Student: A loop tryptophan stands out at this site on the target, a eukaryotic acylphosphatase.

The target sequence: MDRWLEVRGKVQNVMFRQTVIRAMQKRGLEGGATNDRQDRNLVRVTLRGDPKRVEELVAALRQGQPINDWGATATSVEDVDAERGLALEAHQVTTASVDNHQWNPNITMFL

The starting minibinder: SFTEAEIDAHVKSGDGDYIINKLNNSKSPLKASDMKELKKIARSGNSEAEKEKLRKAILKIVQAQ

How do they meet?

Tutor: That tryptophan, W70, lies against binder helices 2 and 3, while binder residues 14–17 meet the target loop around N13. The structures are computed, so every effect on binding is a prediction, not a measurement. Each candidate is compared with the template, the best design so far.

Student: What about G14Q/S44D? Binder G14 hydrogen-bonds through its backbone to target N13 and N35; S44 grazes target K10.

Tutor: It ranks lower. Q14 reaches target Q12 and R40, but its N13 bond disappears, as does binder L54's packing there. Those losses may outweigh the additions.

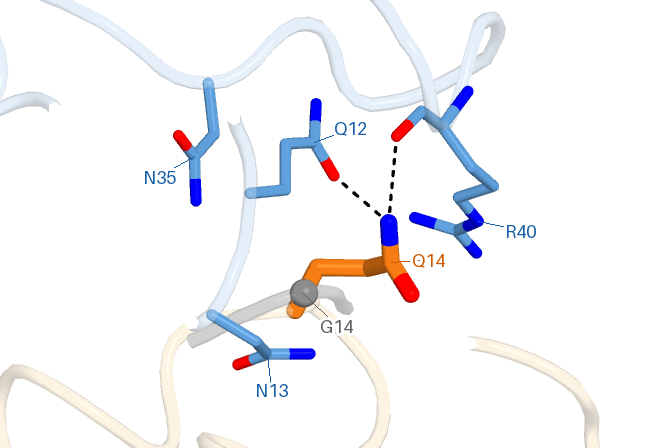
G14Q, with the old side chain gray, the new one orange, and target Q12, N13, N35 and R40 blue. In every panel, a dashed line is a polar contact in that particular model; some don't hold up in repeat predictions, and the text doesn't count them.

Student: And G14M/N24S, changing that glycine and an asparagine skimming target N104 and P105?

Tutor: A predicted loss. M14 rests against target Q12, N13 and R40 but also loses the N13 backbone bond, suggesting that this loop geometry favors glycine.

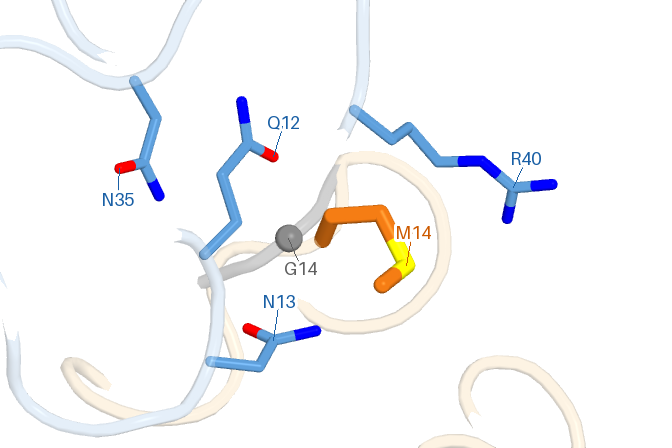
G14M beside target Q12, N13, N35 and R40.

Student: D15Y/L54N? Both originals contact target N13, and D15 forms a salt bridge with target R17.

Tutor: It ranks far lower, with no reliable placement on the target. Tyrosine's bulk or leucine's removal could be responsible.

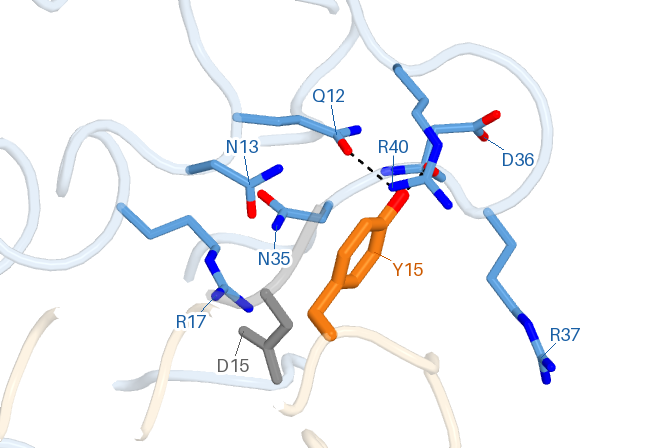
D15Y near target N13, R17 and N35.

Student: G14D/D17E? Besides the glycine, this changes D17, which hydrogen-bonds to the target's V14 and M15 backbone and pairs with R17.

Tutor: The modelled interface deteriorates sharply, leaving the pose uncertain. Glutamate's extra carbon might misalign those bonds, though losing glycine could also matter.

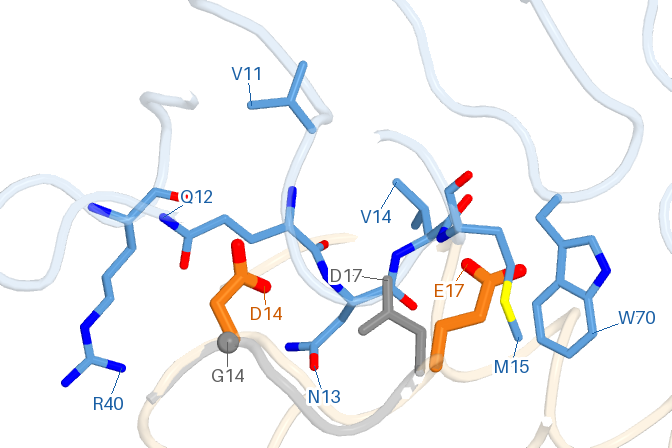
G14D/D17E overlaid on the template's pose, near target N13, V14 and M15.

Student: A42I/S44D? A42 sits against target W70, with S44 just reaching target K10.

Tutor: A large predicted loss, without a dependable pose. Branched isoleucine may crowd the tryptophan.

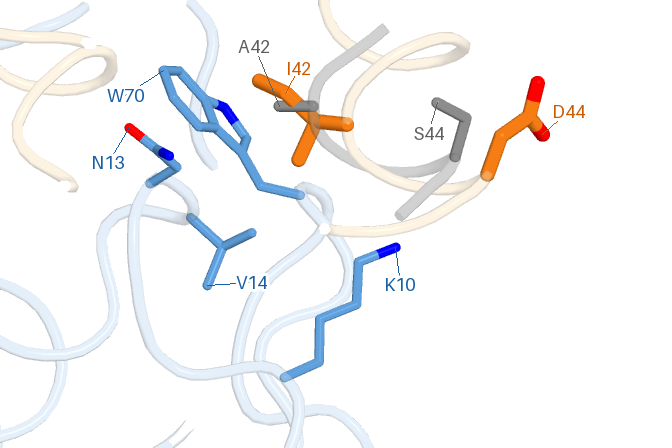
A42I/S44D beside target K10 and W70.

Student: V11E/N21V? V11 brushes target N13; N21 touches target M15 and N104 and hydrogen-bonds to Q18.

Tutor: This ranks far lower, and its contacts are unresolved. Valine cannot form asparagine's side-chain hydrogen bonds, which may contribute.

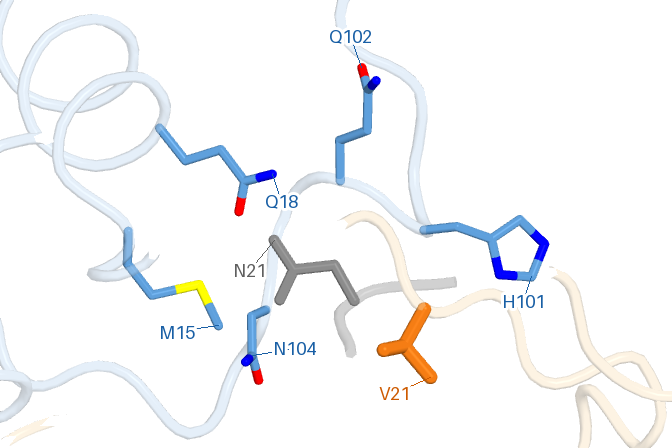
N21V overlaid on the template's pose, near target M15, Q18 and N104.

Student: D17P/K39L? D17 bonds to the target backbone, while K39 pairs with target D69 and lies along W70.

Tutor: The pair is predicted to be severely damaging, and no convincing complex emerges. Both salt-bridging charges are removed, and proline might distort the backbone.

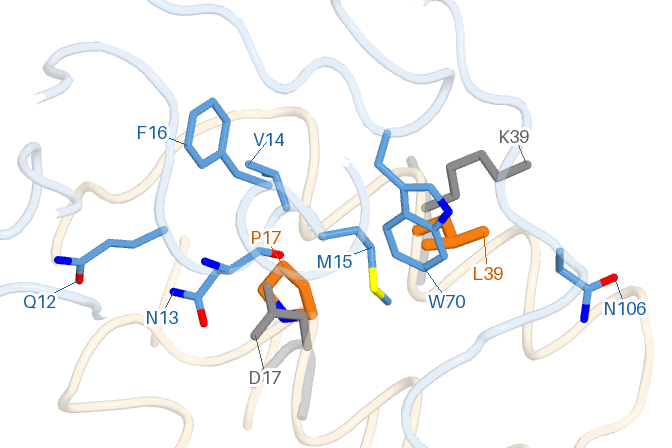
D17P/K39L overlaid on the template's pose, near target V14, M15 and W70.

Student: N24E/M35I? N24 skims target N104 and P105; M35 contacts target W70 and N106.

Tutor: It ranks much lower, with no settled pose. Perhaps isoleucine cannot follow the tryptophan's surface as flexible methionine does.

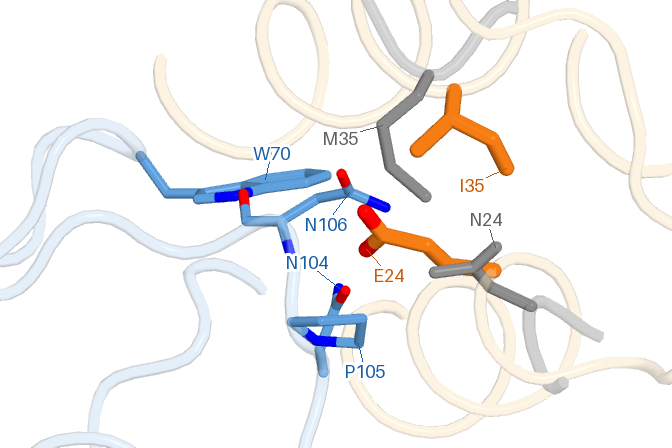
N24E/M35I overlaid on the template's pose, near target W70 and N104–N106.

Student: D17S/L38W changes the backbone-bonding aspartate and a leucine touching target W70. What happens?

Tutor: The modelled interface deteriorates greatly, and placement is unreliable. Serine may be too short, or tryptophan too bulky.

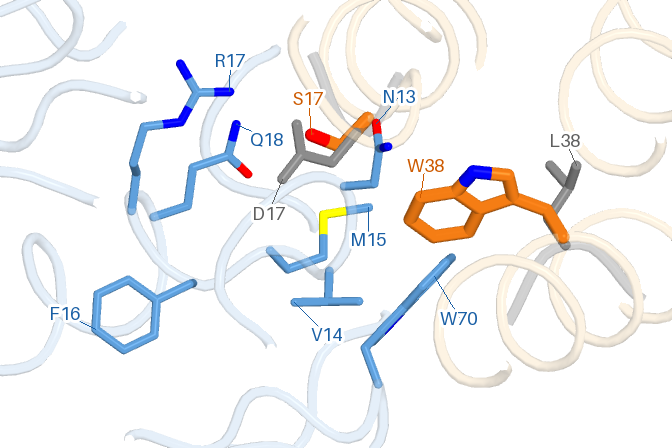
D17S/L38W overlaid on the template's pose, near target M15, R17 and W70.

Student: G16K/G45E? G16's backbone bonds to target N13, and G45 grazes target K10.

Tutor: A large predicted loss, with no trustworthy contacts to explain it. Either position might need glycine's small size or flexibility.

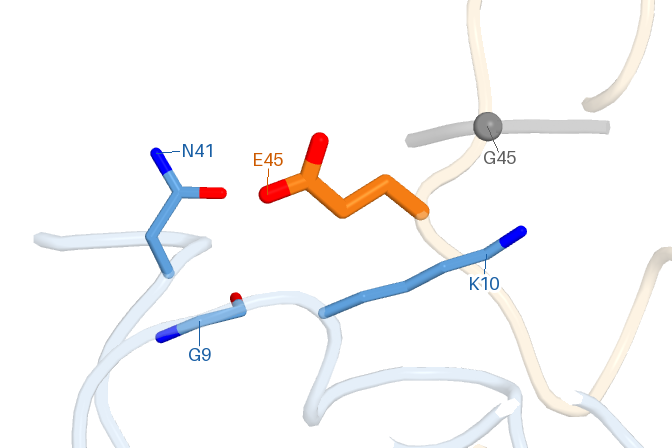
G45E overlaid on the template's pose, near target G9, K10 and N41.

Student: K39V/A42E? Both originals touch target W70, and K39 pairs with target D69.

Tutor: It ranks far lower and lacks a clear pose. Removing the salt bridge while putting an acid against tryptophan is plausibly costly.

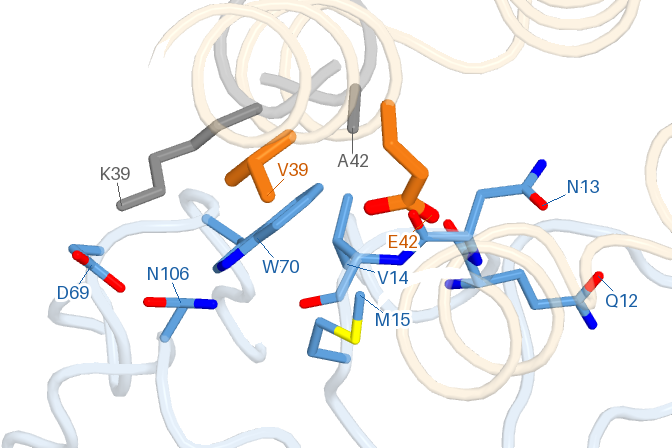
K39V/A42E overlaid on the template's pose, near target D69 and W70.

Student: D17E/L54E, where both originals rest against target N13?

Tutor: That is predicted to be highly damaging, with the arrangement undetermined. A longer acid at 17 or a charge replacing leucine could explain it.

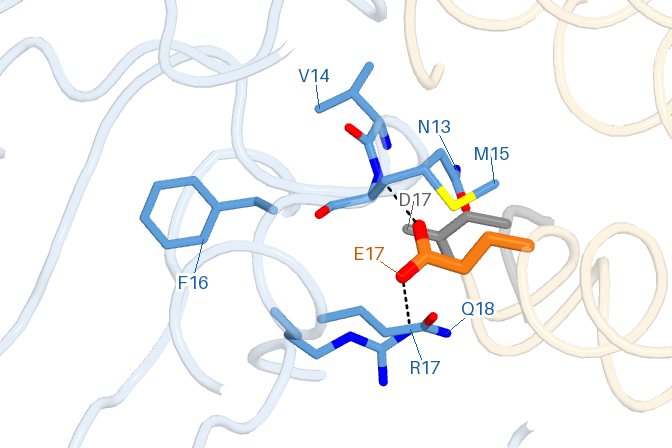
D17E beside target N13, V14, M15 and R17.

Student: D15E/D17T? Both aspartates pair with target R17.

Tutor: It ranks much lower, without a credible pose. Threonine probably cannot reproduce aspartate's bonding, though D15E may contribute.

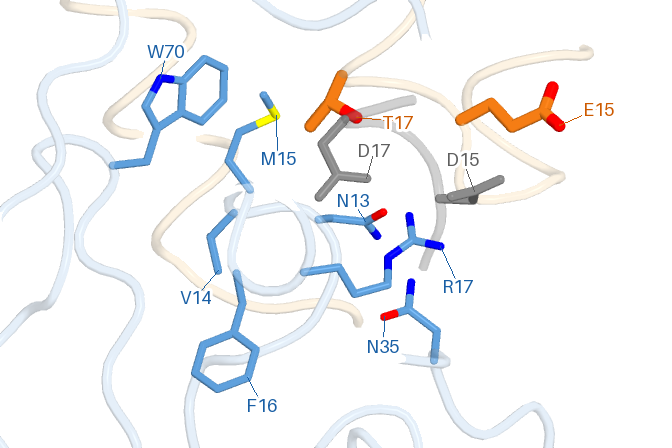
D15E/D17T beside target N13, M15 and R17.

Student: L38V/N46D? L38 touches target W70; N46 brushes target Q12, R40 and N41.

Tutor: The pair is predicted to be tolerated, ranking about level, so the starting design remains the template. V38 still meets target W70, and D46 contacts target K10. A smaller hydrophobic residue apparently suffices at 38.

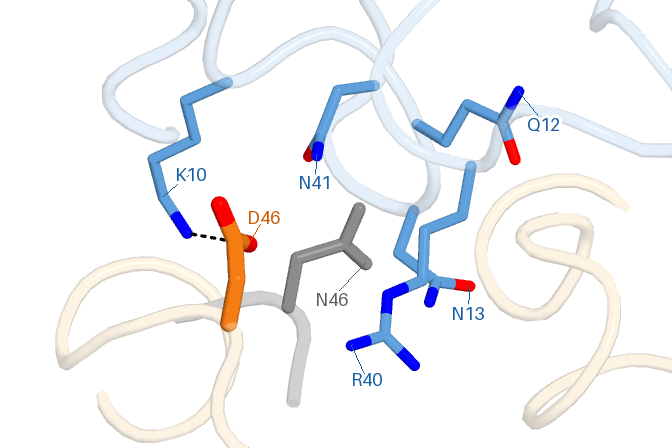
N46D near target K10, R40 and N41.

Student: K12Q/D17W? K12's backbone bonds to target R40, and D17 to target V14 and M15.

Tutor: A large predicted loss, with placement in doubt. Tryptophan seems poorly suited to replacing a compact hydrogen-bond acceptor.

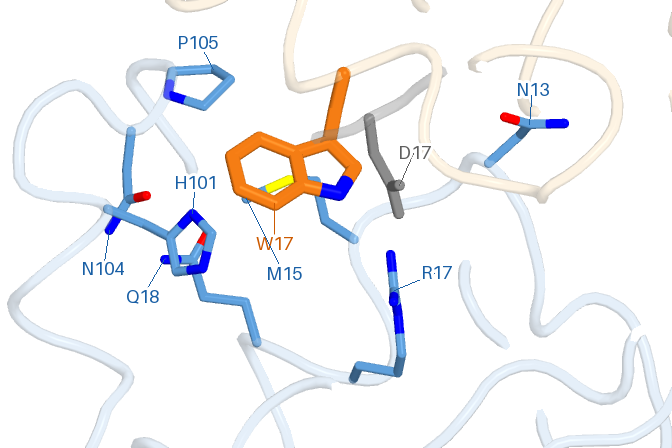
D17W near target N13, M15 and R17.

Student: K51L/A64S? K51 sits near the similarly positive target R40; A64 has no lasting target contact.

Tutor: It ranks far higher and becomes the template. L51 packs against target R40, which gains a salt bridge with binder E48 and a bond to binder N46's backbone while losing its bond to binder K12. Replacing repulsion with packing is the likely reason, since S64 makes no steady contact, though neither substitution is tested alone.

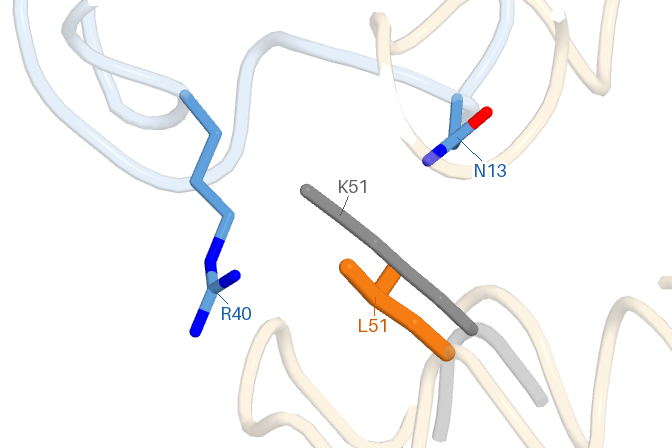
K51L beside target N13 and R40.

Student: D15Q/Y18E on that template? D15 contacts target N13 and R17; Y18 grazes target H101.

Tutor: The modelled interface improves, and both are kept. Q15 retains the backbone bond to target N13, while E18 lightly touches target R17, Q18 and H101. Binder S13 and R43 gain bonds to target N35 and W70, respectively. Yet positions 15 and 17 lose their salt bridges to target R17, so the contacts do not clearly explain the gain.

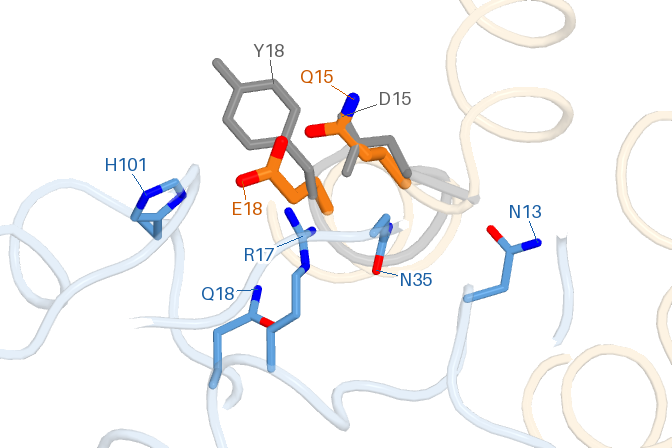
D15Q/Y18E beside target N13, R17, Q18 and H101.

Student: Which design ranks highest overall?

Tutor: D15Q/Y18E/K51L/A64S, which ranks far above the start and has a confidently predicted interface.

Its sequence: SFTEAEIDAHVKSGQGDEIINKLNNSKSPLKASDMKELKKIARSGNSEAELEKLRKAILKIVQSQ

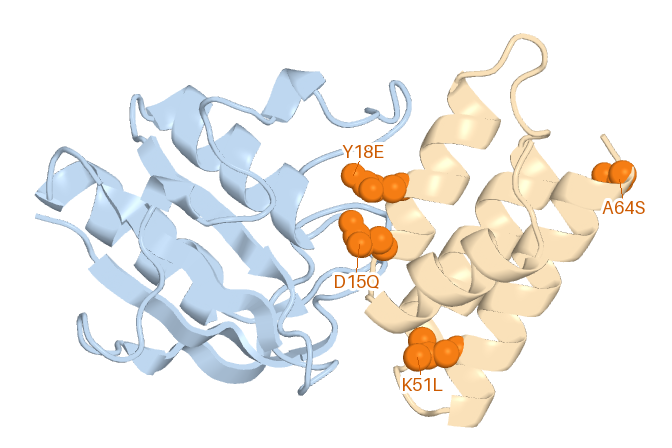
The final complex, with the target pale blue, the binder pale orange and side chains differing from the start as orange spheres.

Student: What does this target want from a binder?

Tutor: The predictions favor glycines at binder positions 14 and 16, whose backbones bond to target N13, and aspartate at 17 to meet the target's V14 and M15 backbone. Salt bridges to target R17 appear dispensable.

Around target W70, they favor the nonpolar surfaces of binder I20, M35, K39 and R43, with K39 also pairing with target D69. Position 42 appears best kept small, and 38 tolerates leucine or valine. Binder N21 and N25 supply hydrogen bonds to the target's Q102–N104 stretch. Beside target R40, the preference is for leucine at 51 and an acid at 48.

They argue against a positive charge at 51, replacing D17 or its neighboring glycines, and adding bulk or an acid against target W70. Because the substitutions come in pairs, each single-position preference remains an inference.